Side chain swaps in a minibinder against a Nocardia pentapeptide repeat protein

The target is a pentapeptide repeat-containing protein from Nocardia, or possibly one domain of it. Its site spans helices and loops, where hydrophobic side chains lie among several arginines.

Target sequence: MSDPPAATGRFGRLLHWPGWVKVAALATIVGTLGASGAAIGALWFTGQSLRATNSQISLAQQTAVTDRFRLAADQLASDKISVRISGIYLFERLAKDSPADHPTVFAVLAAFLRTQTTASACGTPQSPADEPPADIQTALTVIGRREVVHDTVDRTLVPLDLRRTCLSGADLDNAHLAVAFLHRASLIGANLIHADLTNARLTDANLTGVDLRYADMTYAHLIGADLTGATLTGATLINTKLTGANLAGVDLRYTNMTDANLTDANLTGTMYDNDTRWPEGFTPPPSR

The starting binder, a three-helix minibinder of 63 residues: DEEEFVENAVDTFLENLLIIKIESEAKGSDHEREDSRDTFEFFVEYYGKESPEVVKELKEEFL

Here is the predicted structure of the unmutated complex.
Amino acid sequence: MSDPPAATGRFGRLLHWPGWVKVAALATIVGTLGASGAAIGALWFTGQSLRATNSQISLAQQTAVTDRFRLAADQLASDKISVRISGIYLFERLAKDSPADHPTVFAVLAAFLRTQTTASACGTPQSPADEPPADIQTALTVIGRREVVHDTVDRTLVPLDLRRTCLSGADLDNAHLAVAFLHRASLIGANLIHADLTNARLTDANLTGVDLRYADMTYAHLIGADLTGATLTGATLINTKLTGANLAGVDLRYTNMTDANLTDANLTGTMYDNDTRWPEGFTPPPSR
Amino acid sequence: DEEEFVENAVDTFLENLLIIKIESEAKGSDHEREDSRDTFEFFVEYYGKESPEVVKELKEEFL
């Protein structure tokens, strides 16, 4: 616990925020530190804070929610992959049945991904059929289809934190990944067809050979990202930061890069056509 | 759509900035500091569309 600046009126208002907002902020900090025990602690704290607000019927419901959290968390920690998959689905169902717990559920699933897979331990980039383990893919599928309207808690956005994860070969077709933190993640050969990546942060991510056809990356950050050999046909890159990105060999046909920042980007060997929209004043190298 | 919504969003932004600043000053690995900067930059940009003057003042004070 830190002492907020007491001398400034705007910072003094932090002490008046609902406890639920403070718990959500703590969960975000814990997620950036990557500790599994801290994620369990944040879940317990959130459950205790919610109990104070409801009737006698909601006390019984809170007890049931806490028991479901414990069961799902125990299953997610299992040594058996089939039990972990069951735990992931229990968490999905809990988020649906208790929208107030939705951001905590997906923070736990993101922490599961961060602790079970790291980009530094990712396999070879030349293996396009290297699918994630079934529990990793199940967690990603559940994350990608979540009801994003519930990602905001008491006006606090809780971004999905997938930084430095290994998601290579993942099936993220139609995934809802808006505002996700994917800094330095490996998505080599992943399927991101139709994915919503608006405002997503992919700085320094490895996107080699990724399929981004029809993905919406409006306002996304792809600074320094490696998109070598990616397919971007039909993708939206409006206002996208591509500074220093490696786009060598990328298929840019029908790609909309209006207002994108391509400063220092490598566009060697790209394929594009008359339907490719470039930032105003940008002169692309010859098309492949 | 309310003025109360905009004011509450600024309060949320300030709380997030305080937490990020505390975390970024914490003793830790290069990854922890890098993550704190990523988070700070995201929230500054994300809320900057709603309150550009507040974001400008905070950038000058904190950065």
């Amino acid at each position: 616990m830190s002492d907020p600046p007491a001398a400034t009126g705007r910072f003094g208002r932090l002490l008046h925020w609902p406890g639920w907002v403070k718990v959500a902020a703590l969960a975000t900090i814990v997620g950036t530190l990557g500790a599994s025990g801290a994620a369990i602690g944040a879940l317990w704290f959130t459950g205790q804070s919610l109990r104070a607000t409801n009737s006698q019927i909601s006390l019984a419901q809170q007890t049931a929610v806490t028991d479901r959290f414990r069961l799902a968390a125990d299953q997610l920690a299992s040594d058996k992959i089939s039990v972990r998959i069951s735990g992931i689905y229990l968490f999905e169902r809990l988020a649906k049945d208790s929208p107030a717990d939705h951001p905590t559920v997906f923070a736990v699933l993101a922490a599961f991904l961060r602790t079970q897979t790291t980009a530094s331990a990712c396999g070879t980039p030349q293996s396009p059929a290297d699918e994630p383990p079934a529990d990793i893919q199940t967690a990603l599928t559940v994350i990608g289809r979540r009801e994003v309207v519930h990602d905001t808690v008491d006006r606090t956005l809780v971004p999905l934190d997938l930084r430095r994860t290994c998601l290579s070969g993942a099936d993220l077709d139609n995934a809802h990944l808006a505002v996700a933190f994917l800094h330095r993640a490996s998505l080599i050969g992943a399927n991101l067809i139709h994915a919503d990546l608006t405002n997503a942060r992919l700085t320094d991510a490895n996107l080699t050979g990724v399929d981004l056809r029809y993905a919406d990356m409006t306002y996304a950050h792809l600074i320094g990202a490696d998109l070598t050999g990616a397919t971007l046909t039909g993708a939206t890159l409006i206002n996208t930061k591509l500074t220093g990105a490696n786009l060598a060999g990328v298929d840019l046909r029908y790609t909309n890069m209006t207002d994108a920042n391509l400063t220092d980007a490598n566009l060697t060997g790209t394929m594009y056509d008359n339907d490719t929209r470039w930032p105003e004043g940008f002169t692309p190298p010859p098309s492949r | 759509d309310e003025e109360e919504f905009v004011e509450n969003a600024v309060d949320t932004f300030l709380e997030n900035l305080l937490i990020i600043k505390i975390e970024s000053e914490a003793k830790g690995s290069d990854h922890e500091r890098e993550d704190s900067r990523d988070t700070f930059e995201f929230f500054v940009e994300y809320y900057g569309k709603e309150s550009p003057e507040v974001v400008k003042e905070l950038k000058e004070e904190f950065l």

All structures and binding effects here come from computation rather than measurement. Each variant is compared with the baseline, the best design so far, which is initially the starting binder. Swaps are always in the binder.

Do Leu14 to Asp, Phe43 to Trp and Tyr46 to Leu compromise binding relative to the baseline?

Prediction: Yes, they compromise it. In the baseline, Phe43 and Tyr46 of helix 2 cover a hydrophobic patch formed by target Leu157, Pro159 and Val179, while binder Leu14 grazes target Leu14 and Trp17. The variant cannot be placed reliably. Reshaping two packing residues may spoil the fit, as may a charge near nonpolar groups.

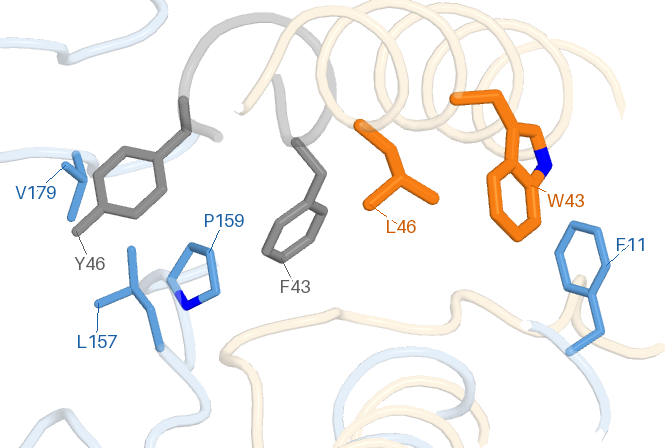
Tyr46 to Leu and Phe43 to Trp on the baseline pose near target Leu157, Pro159 and Val179, with old side chains gray, new ones orange and target residues blue. Here and below, any dashes link polar atoms that lie close in one sampled model; the text goes by what most predictions agree on, which may be fewer bonds.

Do Glu32 to Ile, Asp35 to Gly and Tyr46 to His improve complementarity at the interface?

Prediction: No, binding worsens, and no dependable pose emerges. Baseline Asp35, in helix 2, forms salt bridges with target Arg163, Arg164 and Arg184. Glycine cannot make these and tends to destabilize helices. The other swaps may also disturb packing, at target Leu33 for Glu32 and at the hydrophobic patch for Tyr46.

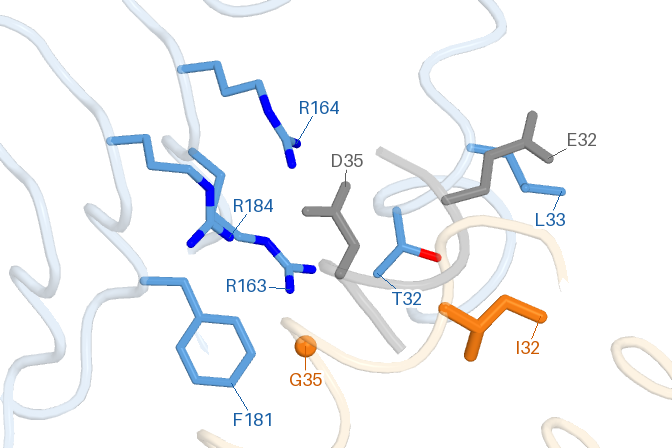
Asp35 to Gly and Glu32 to Ile on the baseline pose, near target Leu33, Arg163, Arg164 and Arg184.

Would Leu14 to Phe, Phe42 to Tyr and Glu45 to Arg tighten or loosen the grip on the target?

Prediction: Loosen it, leaving the pose uncertain. On helix 2, baseline Phe42 nestles among target Leu157, Pro159, Val179, Phe181 and Arg201, and Glu45 pairs with target Arg201 and Lys241. Arginine would plausibly turn that attraction into repulsion, though the new hydroxyl at 42 or ring at 14 could contribute.

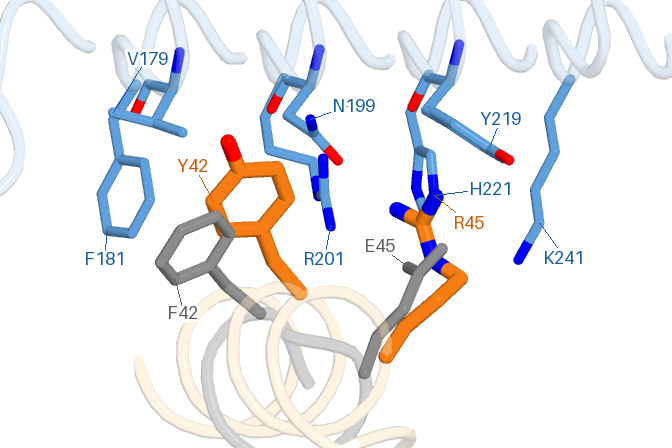
Phe42 to Tyr and Glu45 to Arg on the baseline pose, near target Phe181, Arg201 and Lys241.

How would binding shift if the binder took on Glu15 to Asp and Ala26 to Ile?

Prediction: It would likely weaken. Both sit in helix 1, where Glu15 rests against target Leu14 and Trp17 and Ala26 has no lasting contact. Aspartate has less reach, but without a trustworthy pose the cause is unclear.

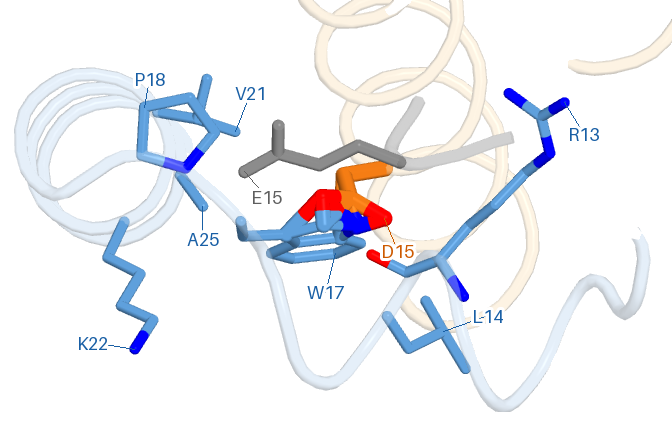
Glu15 to Asp, near target Leu14 and Trp17.

Do Asp38 to Glu and Phe42 to Trp leave binding unchanged?

Prediction: No, binding goes down. Baseline Asp38, in helix 2, bridges target Arg163 and Arg184 and lies against His183, one turn from binder Phe42 in its pocket. Both swaps keep the chemical class but add size, so crowding may be why no clear pose is found.

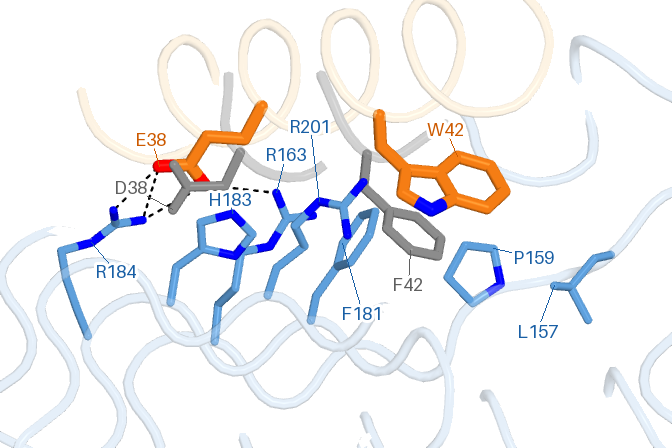
Phe42 to Trp and Asp38 to Glu, near target Arg163, Phe181, His183 and Arg184.

Should the variant with Asp38 to Tyr and Phe42 to Leu bind worse than the baseline?

Prediction: Yes, worse, and its placement is unresolved. Tyrosine removes the charge that paired with two target arginines, and leucine probably fills less of the pocket beside target Phe181.

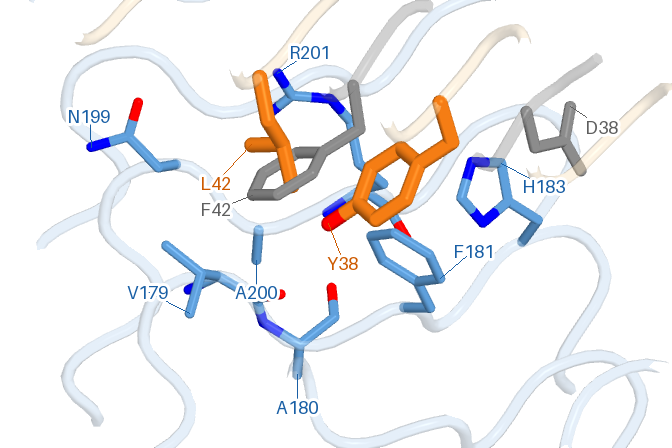
Phe42 to Leu and Asp38 to Tyr on the baseline pose, near target Val179, Phe181 and His183.

Do Asp35 to Gln, Phe42 to Glu and Phe43 to Leu compromise binding?

Prediction: Yes, they do, and no reliable pose remains. Glutamine cannot replace the salt bridges of Asp35, glutamate brings charge to a largely hydrophobic pocket, and leucine removes the ring lying on target Pro159. Any of these could be responsible.

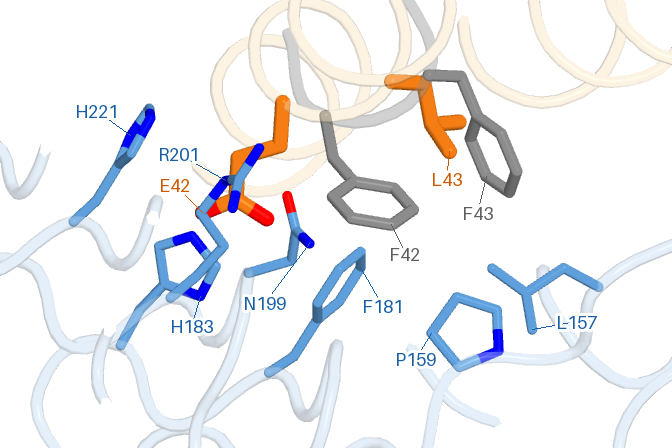
Phe42 to Glu and Phe43 to Leu on the baseline pose, near target Leu157, Pro159 and Phe181.

Do Leu14 to Pro, Leu18 to Phe and Phe42 to Ile improve the fit to the target?

Prediction: No, binding worsens. Both baseline leucines only brush the target, but proline may distort helix 1, and branched isoleucine may pack poorly where the flat ring of Phe42 sat. The variant has no settled pose to distinguish these explanations.

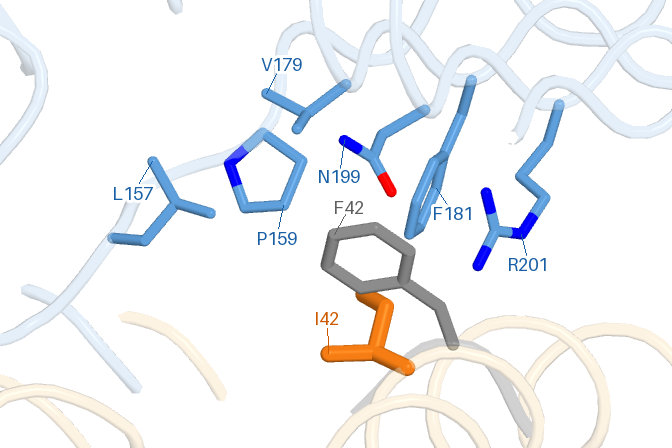
Phe42 to Ile on the baseline pose, near target Leu157, Val179 and Phe181.

Would Asn8 to Gly, Glu15 to Asp and Glu23 to Asp tighten or loosen the grip?

Prediction: Neither, likely, so the starting binder remains the baseline. The pose shifts. Asp15 loses the packing against target Leu14 and Trp17, Asp23 loses a faint touch on target Ile29 and Leu33, and position 8 has no steady contact either way. These helix 1 contacts seem dispensable here, so Asp15 alone may not explain the earlier weakening alongside Ile26.

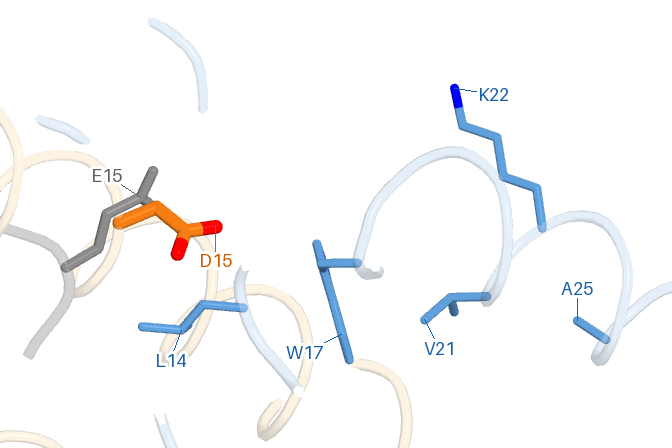
Glu15 to Asp, near target Leu14, Trp17 and Val21.

How would binding shift with Phe13 to Val, Glu23 to Arg and Phe62 to Arg?

Prediction: It would likely weaken, with no convincing pose. Baseline Phe62, in helix 3, leans on target Phe11, while Glu23 scarcely reaches the target and Phe13 has no stable contact. Two added arginines may be unwelcome at an arginine-rich site, and losing two rings could cost packing.

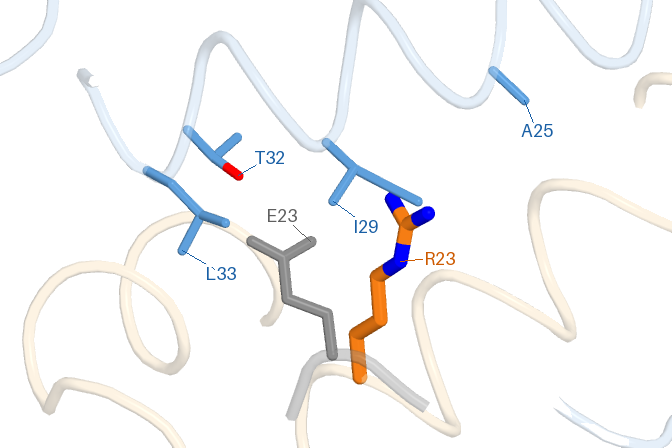
Glu23 to Arg on the baseline pose, near target Ile29 and Leu33.

Do Lys27 to Leu and Arg33 to Glu leave binding unchanged?

Prediction: No, binding goes up greatly, and this variant becomes the baseline. Neither position 27 in helix 1 nor 33 in helix 2 holds a steady target contact before or after, so direct contacts do not explain the gain. The pose shifts: binder Glu2 and Glu23 gain salt bridges to target Arg155 and Arg114, respectively, and binder Thr12 meets target Val158, while Asp35 and Asp38 lose their bridges to target Arg163. A more negative binder may simply suit this positive surface better.

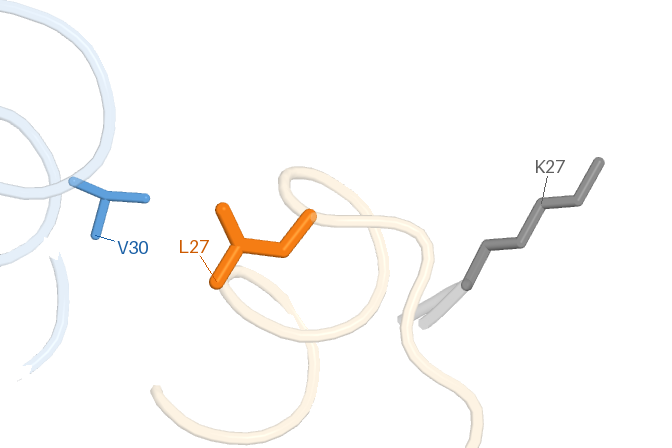
Lys27 to Leu near target Val30, with the earlier binder laid onto the variant's pose.

Should the variant with Glu15 to Gln, Leu27 to Lys and Glu61 to Ile bind worse than the baseline?

Prediction: No, it should bind better, and it becomes the baseline, retaining Glu33. Gln15 trades a glancing contact with target Leu14 and Trp17 for packing against Leu43. The restored Lys27 donates a hydrogen bond to the backbone of target Arg114. In helix 3, Ile61 keeps the contact Glu61 had with target Arg10, now bonding backbone to backbone, and also packs against Arg13, perhaps using the nonpolar stems of these arginines. Elsewhere, Glu33 gains a salt bridge to target Arg10, Phe62 rests on that same arginine, and Asn16 hydrogen bonds to target Arg163. No single swap can take the credit.

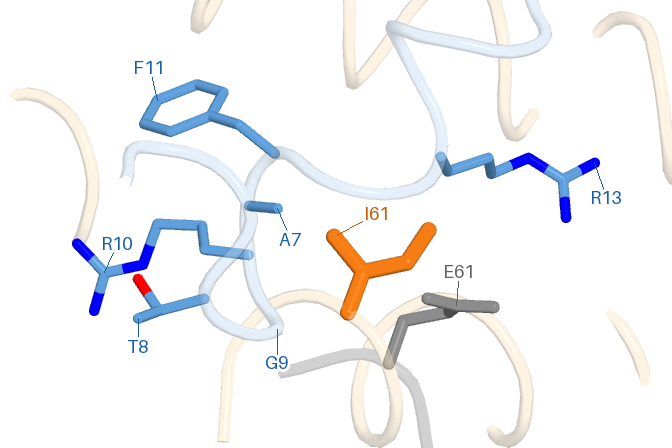
Glu61 to Ile, near target Arg10 and Arg13.

Do Glu33 to Ile and Asp38 to Lys compromise binding relative to the baseline?

Prediction: Yes, severely, and the binder can no longer be placed with confidence. The swaps remove the acids paired with target Arg10 and Arg184, and Lys38 probably adds repulsion. The baseline stays.

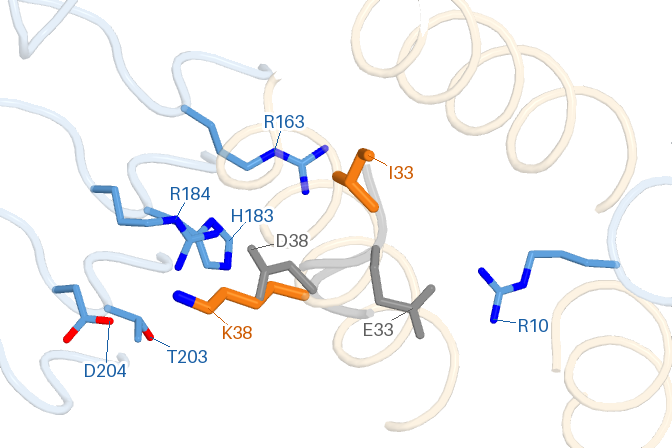
Asp38 to Lys and Glu33 to Ile on the baseline pose, near target Arg10, His183 and Arg184.

Do Glu23 to Met and Glu33 to Lys improve complementarity at the interface?

Prediction: No, binding worsens greatly. Glu23 had a hydrogen bond to target Ser36 and a salt bridge to Arg114, whereas Met23 only skims target Ala107 and Arg114. Lys33 loses the pairing with target Arg10. As the pose shifts, helix 1 gains contacts with target Thr156 but loses those with Arg155 and Val158. Poorer charge matching is a likely cause.

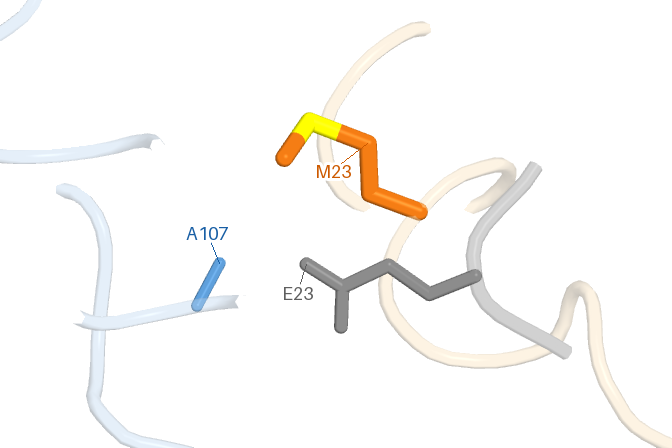
Glu23 to Met near target Ala107, with the earlier binder laid onto the variant's pose.

The best design overall carries Glu15 to Gln, Arg33 to Glu and Glu61 to Ile, with lysine back at 27. It is predicted to bind far better than the start, through a confidently modelled interface.

Its sequence: DEEEFVENAVDTFLQNLLIIKIESEAKGSDHEEEDSRDTFEFFVEYYGKESPEVVKELKEIFL

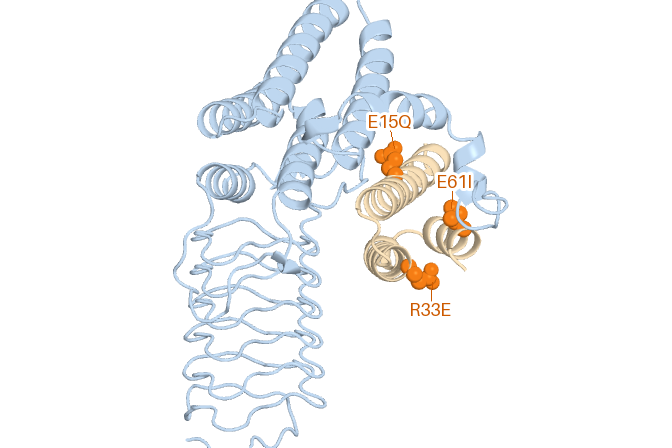
The final complex, with the target pale blue, the binder pale orange and side chains that differ from the start as orange spheres.

The predictions favor an acidic binder with a snug aromatic patch. On helix 2, that means acids at 34, 35 and 38 facing target Arg164 and Arg184, another at 45 for target Arg201, and Phe42, Phe43 and Tyr46 on the hydrophobic loop residues. Every variant replacing Phe42 is predicted to bind worse, although none changes it alone.

Around this core, the predictions favor glutamates at 2, 23 and 33 for target Arg155, Arg114 and Arg10, respectively, together with uncharged packing side chains at 15 and 61 and a hydrogen bond donor at 27. They argue against resizing the aromatic residues, putting proline within helix 1, and, most consistently, replacing arginine-facing acids with neutral or positive side chains.